The starting design was a 122-residue nanobody set against TnsA, the endonuclease subunit of a heteromeric transposase from Gammaproteobacteria. It lay across a surface made mostly of loops, touching it with all three CDRs and part of its framework.

Target sequence: MNFLKKFRRSHVGAVDQQLLLDTLQKLGQSTINQLPAHIFKDKTNVLKGIHQVWALVAKRMIACDLYCPLTAETVIWVNQNDAFVRNI

Starting nanobody: QVQLVESGGGSVQPGESLRLSCQASGRDIRMNIMAWYRQAPGKQRELVARIIGEDRTNYGDSAWGRFTISRDNTRNTVYLQMTSLNVEDTAVYYCNGAARERRPPGRTQFYWGRGTQVTVSS

All structures and outcomes here were computed rather than measured, and real binding may differ. Residues are numbered sequentially along each chain, not by an antibody scheme.

In the nanobody's CDR3, F110 rested against target Q29, S30, T31 and V75, while T108 touched target T31 and hydrogen-bonded to Q34 and E73. Binder R100 also lay against E73, and binder N96 hydrogen-bonded to Q29. In CDR2, R50 reached target Q29 and W77, I52 covered target D65 and W77, and R56 formed a salt bridge with D65 while leaning on target Y67. CDR1 placed I33 on target V75, and the framework residues Y37, R45 and L47 met target G28, K26 and Q80, respectively. This design was the first parent. Each variant carried swaps in the nanobody and replaced its parent only if it fared better.

The variant N32H+R100Y was expected to reduce affinity. In the parent, N32 only grazed target D65 and C68, while R100 lay against target E73. Taking a positive side chain away from a glutamate may have been costly, but the variant could not be placed reliably, so neither swap could be singled out.

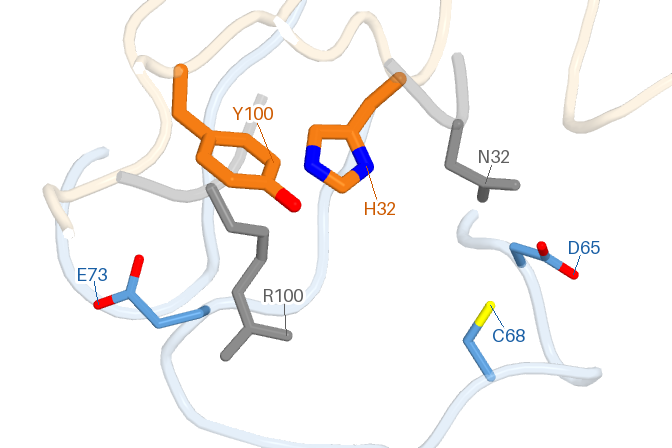
N32H+R100Y is shown near target D65, C68 and E73, with old side chains in gray, new ones in orange and target residues in blue. Throughout, dashed lines are the polar contacts of just the one model drawn; only those that persist from model to model count as bonds in the text.

With T57I+F110V, the modelled interface deteriorated sharply. Binder T57 had made no lasting contact, whereas the F110 ring had spanned target Q29, S30, T31 and V75. Valine is probably too short to cover that patch, making it the likelier cause, although no dependable pose emerged to confirm this.

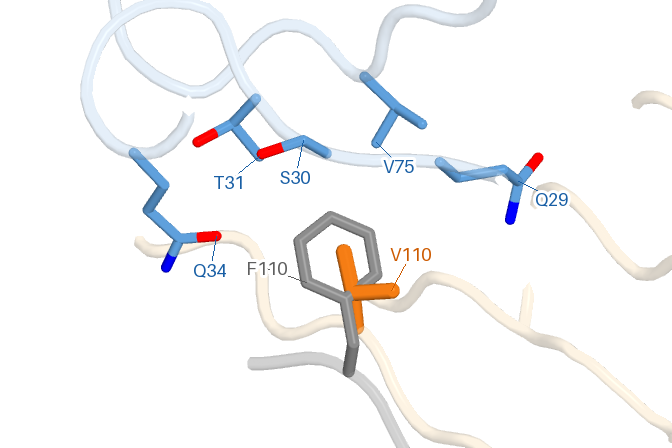
F110V is shown among target Q29, S30, T31 and V75.

R100F+F110A was far less likely to bind, by the model. It removed both the charge beside target E73 and the ring that covered target Q29 and V75, and the nanobody's position became uncertain. An aromatic side chain added at position 100 evidently did not make up for these losses.

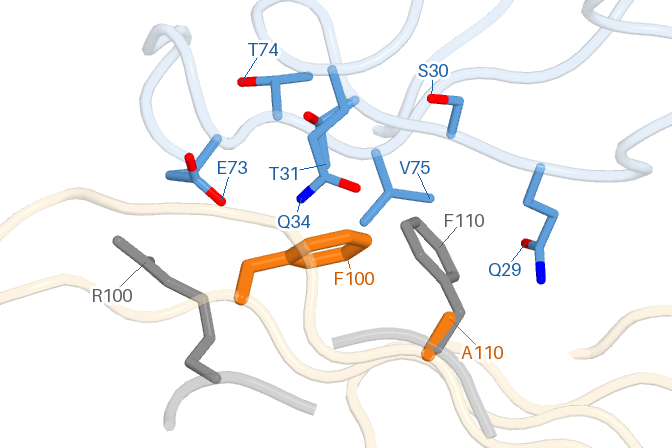
R100F+F110A is laid onto the parent's pose beside target Q29, T31, E73 and V75.

T57S+G106Y+F110Y was predicted to destabilize the complex severely. Tyrosine kept the ring at binder position 110 but added a hydroxyl, which needs room and a polar partner. Binder G106 had only brushed target E73, yet replacing a glycine can restrict the shapes a loop adopts. With no trustworthy pose, either explanation remained possible.

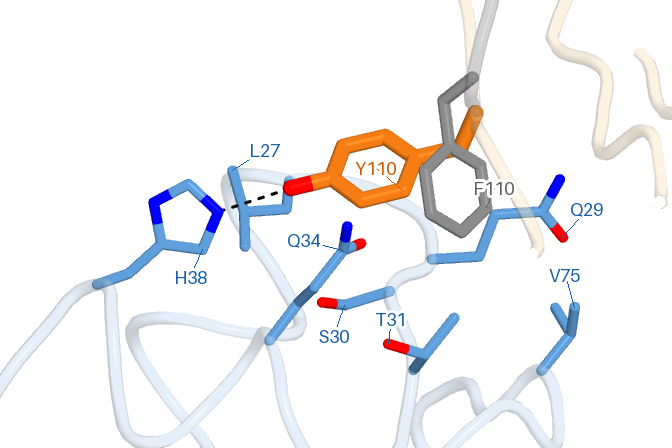
F110Y is shown with target L27, Q29, T31, H38 and V75.

A large drop in affinity was also expected for T108A+F110Y. Alanine lacks the branch and hydroxyl of T108, which had sat against target T31 and bonded to E73, and again no binding arrangement was well defined. F110Y was never tried alone, but its presence in both of these variants suggested that the patch around target Q29 and V75 preferred a plain phenyl ring.

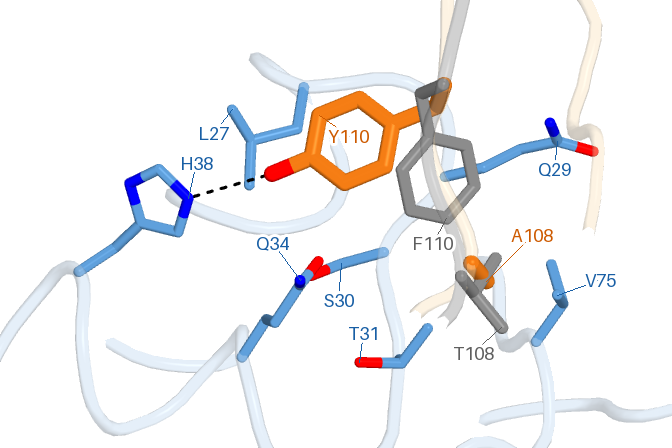
T108A+F110Y is shown near target Q29, T31, Q34 and V75.

N32R+I52V+R107K was expected to enhance affinity, and it became the parent. Where asparagine had scarcely reached the target, the longer, positive R32 formed a salt bridge with target D65 and rested on C68. Binder V52 kept the contacts of isoleucine with target D65 and W77, and K107 settled against target E73, which arginine had only skimmed. Together these changes apparently outweighed the loss of hydrogen bonds from binder T108 to target Q34 and the E73 side chain.

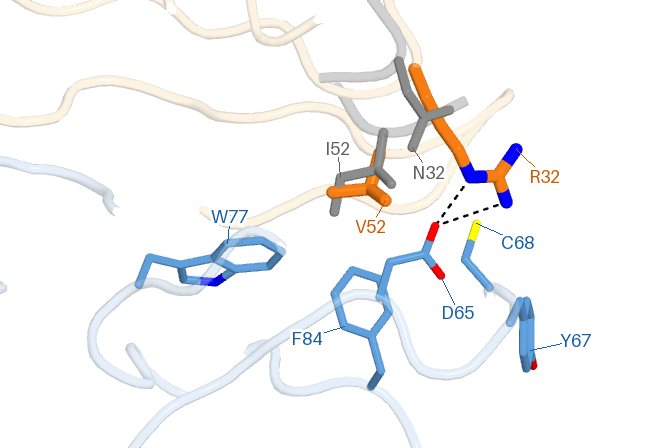
N32R and I52V are shown beside target D65, Y67, C68 and W77.

The modelled interface deteriorated with R32M+K107T. Methionine is long but uncharged, and it held no persistent contact where arginine had paired with target D65. The short T107 hardly reached target E73. Both swaps withdrew a positive charge from an acidic partner, a plausible reason for the decline.

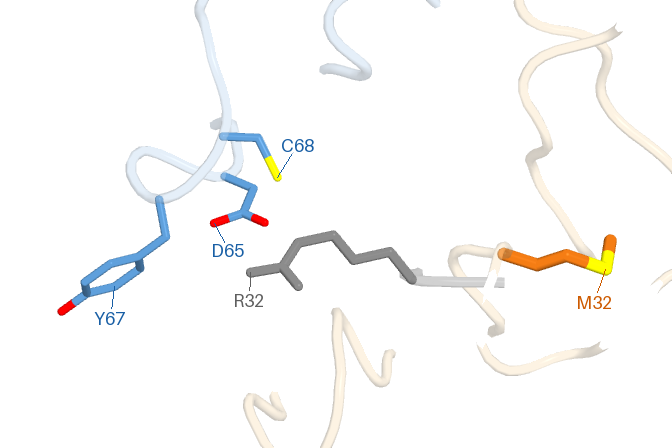
R32M is shown next to target D65, Y67 and C68.

V52I+E54S+D55T made binding less likely, by the model. Isoleucine touched target D65 and W77 just as valine had, and binder positions 54 and 55 had no regular partner on the target before or after. Binder T108 even regained its lost hydrogen bonds, so the contacts did not explain the result.

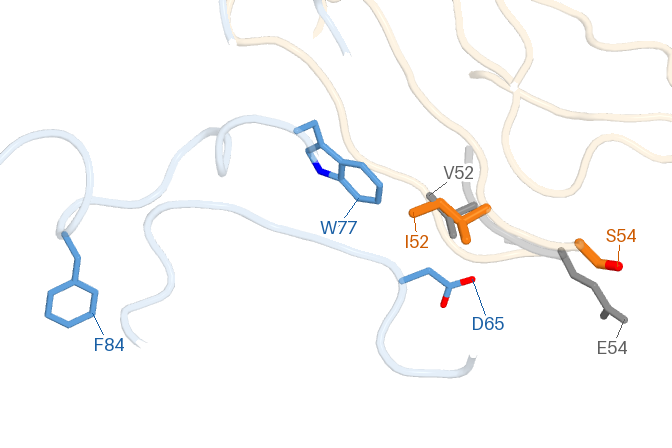
V52I and E54S are shown with target D65, W77 and F84.

For R32Y+V52I+R103V, the prediction was a less stable complex. Tyrosine at position 32 gave up the salt bridge to target D65 and found no replacement, I52 kept the usual contacts, and V103 merely grazed target E73. The nanobody also shifted: its Y37 gained a hydrogen bond to target Q29 and its R50 one to the G28 backbone, but its R56 left target D65 and Y67, and its T108 slipped off target T31. Leaving D65 without either arginine may have cost more than the new bonds returned.

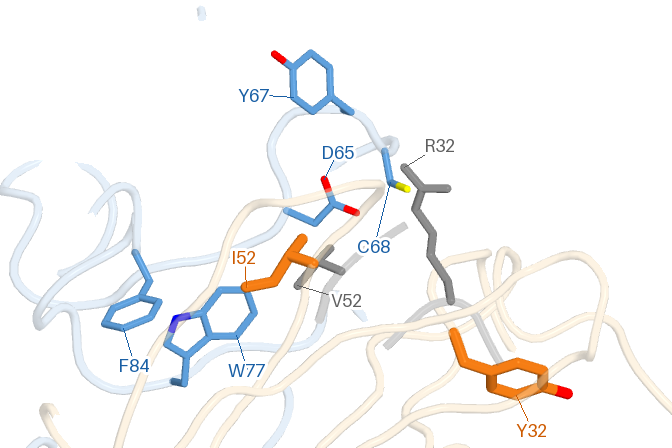
R32Y and V52I are shown near target D65, Y67, C68 and W77.

Affinity was expected to fall with R56L+Y59M. Leucine stayed against target Y67 and reached R86, but could not form the salt bridge to D65. Binder position 59 traded a glancing contact with target Q80 for one with D82. The lost charge pair or the lost tyrosine ring could have mattered, and hydrogen bonds recovered by binder R45 and T108 did not compensate.

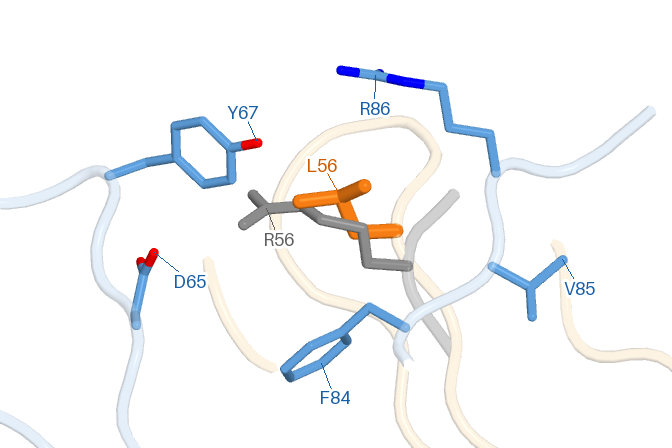
R56L is shown among target D65, Y67 and R86.

I33K+R56E+A98L was predicted to destabilize the complex greatly. It put a charge where binder I33 had covered the nonpolar target V75, added bulk at position 98 near that same valine, and set a carboxylate where R56 had paired with target D65. Any of these could have been unfavorable, and the variant's placement was too uncertain to tell them apart.

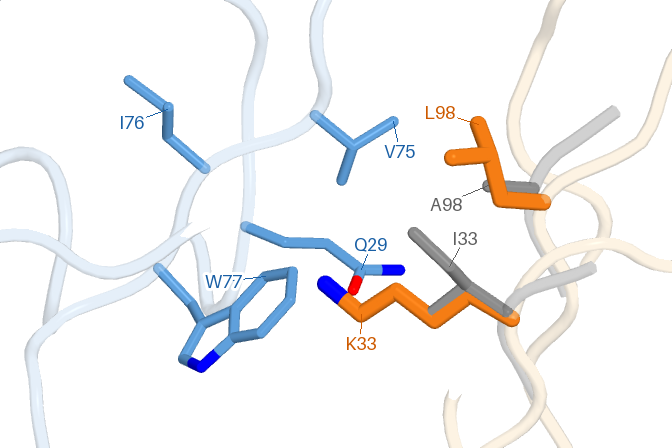
I33K and A98L are laid onto the parent's pose near target Q29, V75 and W77.

R56F+N96Y left the nanobody much less likely to bind, by the model. Phenylalanine could not pair with target D65, and a bulky ring replaced the small amide that had hydrogen-bonded to target Q29. Crowding near Q29 was a reasonable guess, though there was no reliable structure to check it against.

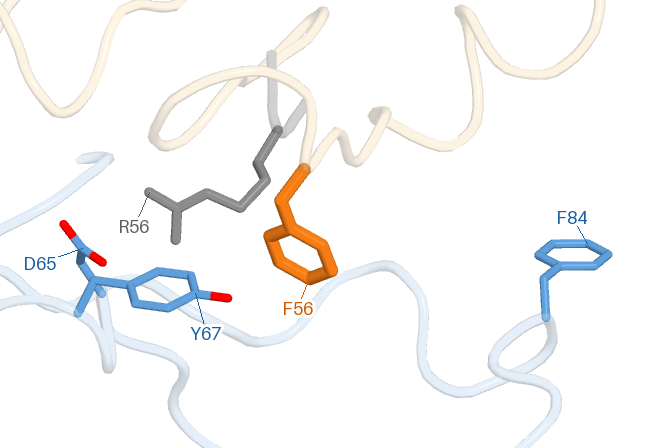
R56F is shown beside target D65, Y67 and F84.

With R50I+R56P, the modelled interface improved, and both swaps were carried forward. In the parent, R50 had rested on target W77; the compact, nonpolar I50 lay against both W77 and Q29. Binder Y37 now pressed against Q29 and hydrogen-bonded to its backbone and side chain, while binder N96 lost its bond to Q29 and R32 its contact with target C68. P56 made no lasting contact, so the salt bridge from position 56 was dispensable here, with R32 still paired to target D65. The gain plausibly came from a closer fit around Q29.

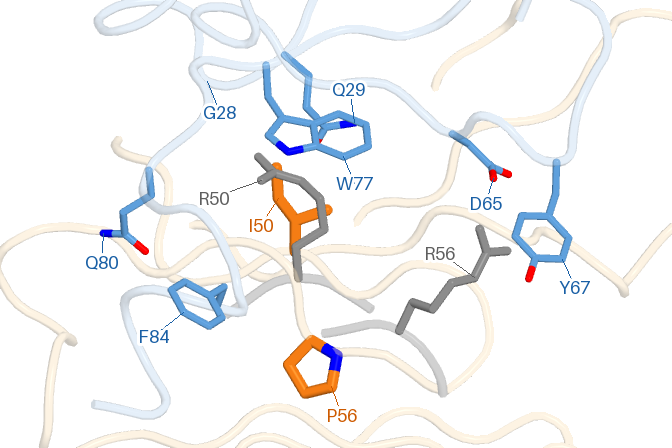
R50I+R56P is shown with target Q29, D65, Y67 and W77.

R32N+I50R, which restored starting residues, was expected to reduce affinity steeply. N32 hydrogen-bonded to target D65 and touched Y67, but with proline at binder position 56, no salt bridge to D65 remained. R50 kept the contact with target W77 and bonded to the G28 backbone, while binder Y37 lost its whole hold on target Q29 and N96 regained its own bond there. The loss fitted a role for both the charge pair and the arrangement around Q29, without separating them.

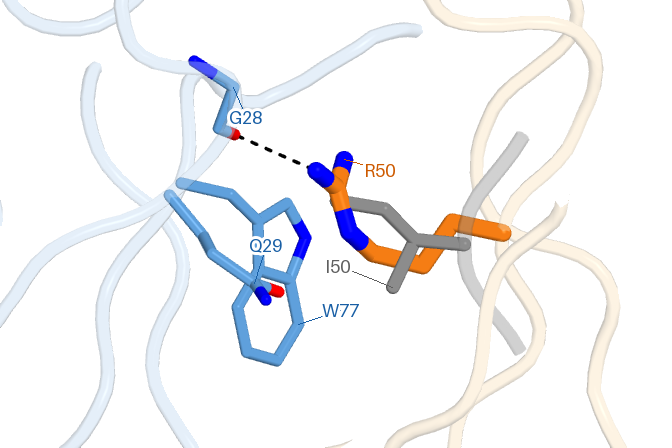
I50R is shown next to target G28, Q29 and W77.

A far less stable complex was predicted for N58Y+F110S. Binder N58 had lain against target Q80, and F110 against target Q29, S30 and V75. The variant had no well-defined pose. A small, polar serine would poorly replace the phenyl ring, in line with the other swaps at position 110, although the larger side chain at 58 may have contributed.

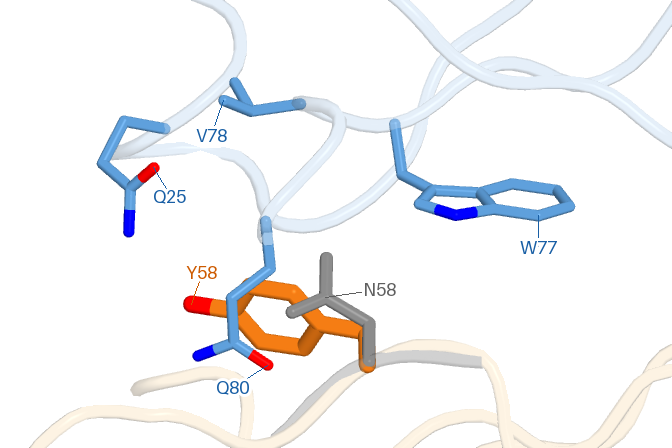
N58Y is laid onto the parent's pose beside target Q25, W77, V78 and Q80.

M31P+A98S was predicted to stabilize the complex and was kept. Binder position 31 had no steady contact as either residue, and S98 only brushed target V75, as alanine had. The visible gain lay elsewhere, in the return of the hydrogen bond from binder N96 to target Q29. Proline may have stiffened CDR1, or serine may have adjusted the base of CDR3, but their direct contacts did not account for the improvement.

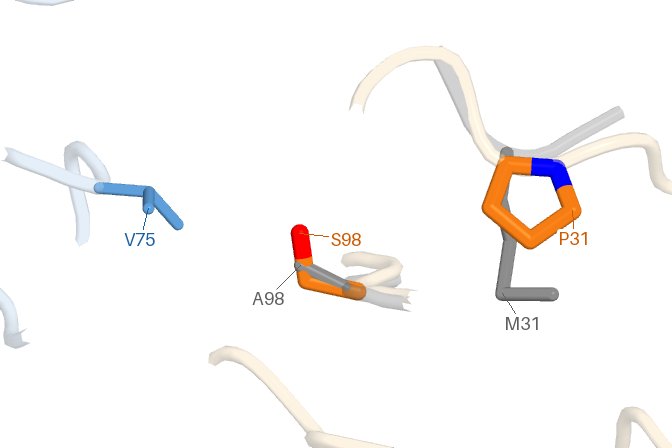
M31P+A98S is shown with target V75.

That variant was the best design overall and, by the model, far more likely to bind than the start. It carried M31P+N32R+R50I+I52V+R56P+A98S+R107K, and its interface was predicted with confidence.

Final nanobody: QVQLVESGGGSVQPGESLRLSCQASGRDIRPRIMAWYRQAPGKQRELVAIIVGEDPTNYGDSAWGRFTISRDNTRNTVYLQMTSLNVEDTAVYYCNGSARERRPPGKTQFYWGRGTQVTVSS

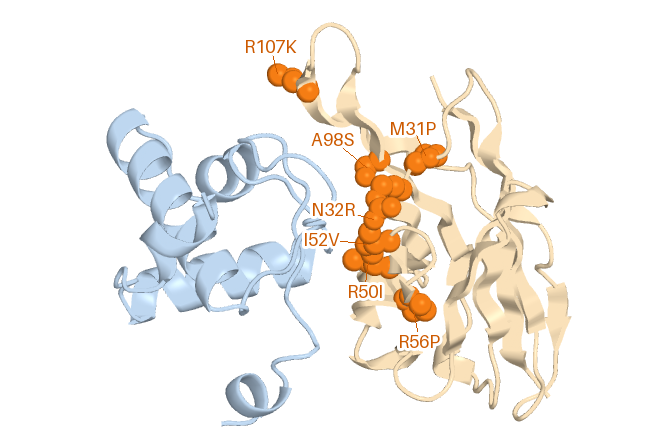
The whole final complex is shown with the target in pale blue, the binder in pale orange and the side chains that differ from the start as orange spheres.

The predictions favored a binder that covered target V75 and W77 with nonpolar side chains and surrounded target Q29 with both packing and hydrogen bonds. On the nanobody, that meant phenylalanine at 110 over target Q29, T31 and V75, compact aliphatic residues at 33, 50 and 52 around W77, and Y37 and N96 as polar partners for Q29. At the target's acidic residues they favored positive charge, with arginine at 32 paired to D65, and R100 and K107 lying against E73. Binder T108 tied CDR3 to E73 through hydrogen bonds involving the backbone, while binder N58 and the Y59 backbone held target Q80.

The changes to avoid, by the same predictions, were replacing F110, even with tyrosine, and removing the positive charge at 32. Variants that put charge at 33, bulk at 96 or 98, or an aromatic ring at 100 also fared poorly, whereas position 56 could give up its salt bridge in a design holding R32 and I50. Because swaps always came in groups, these preferences were inferences, best supported at binder positions 32 and 110, where the same pattern recurred with different accompanying swaps.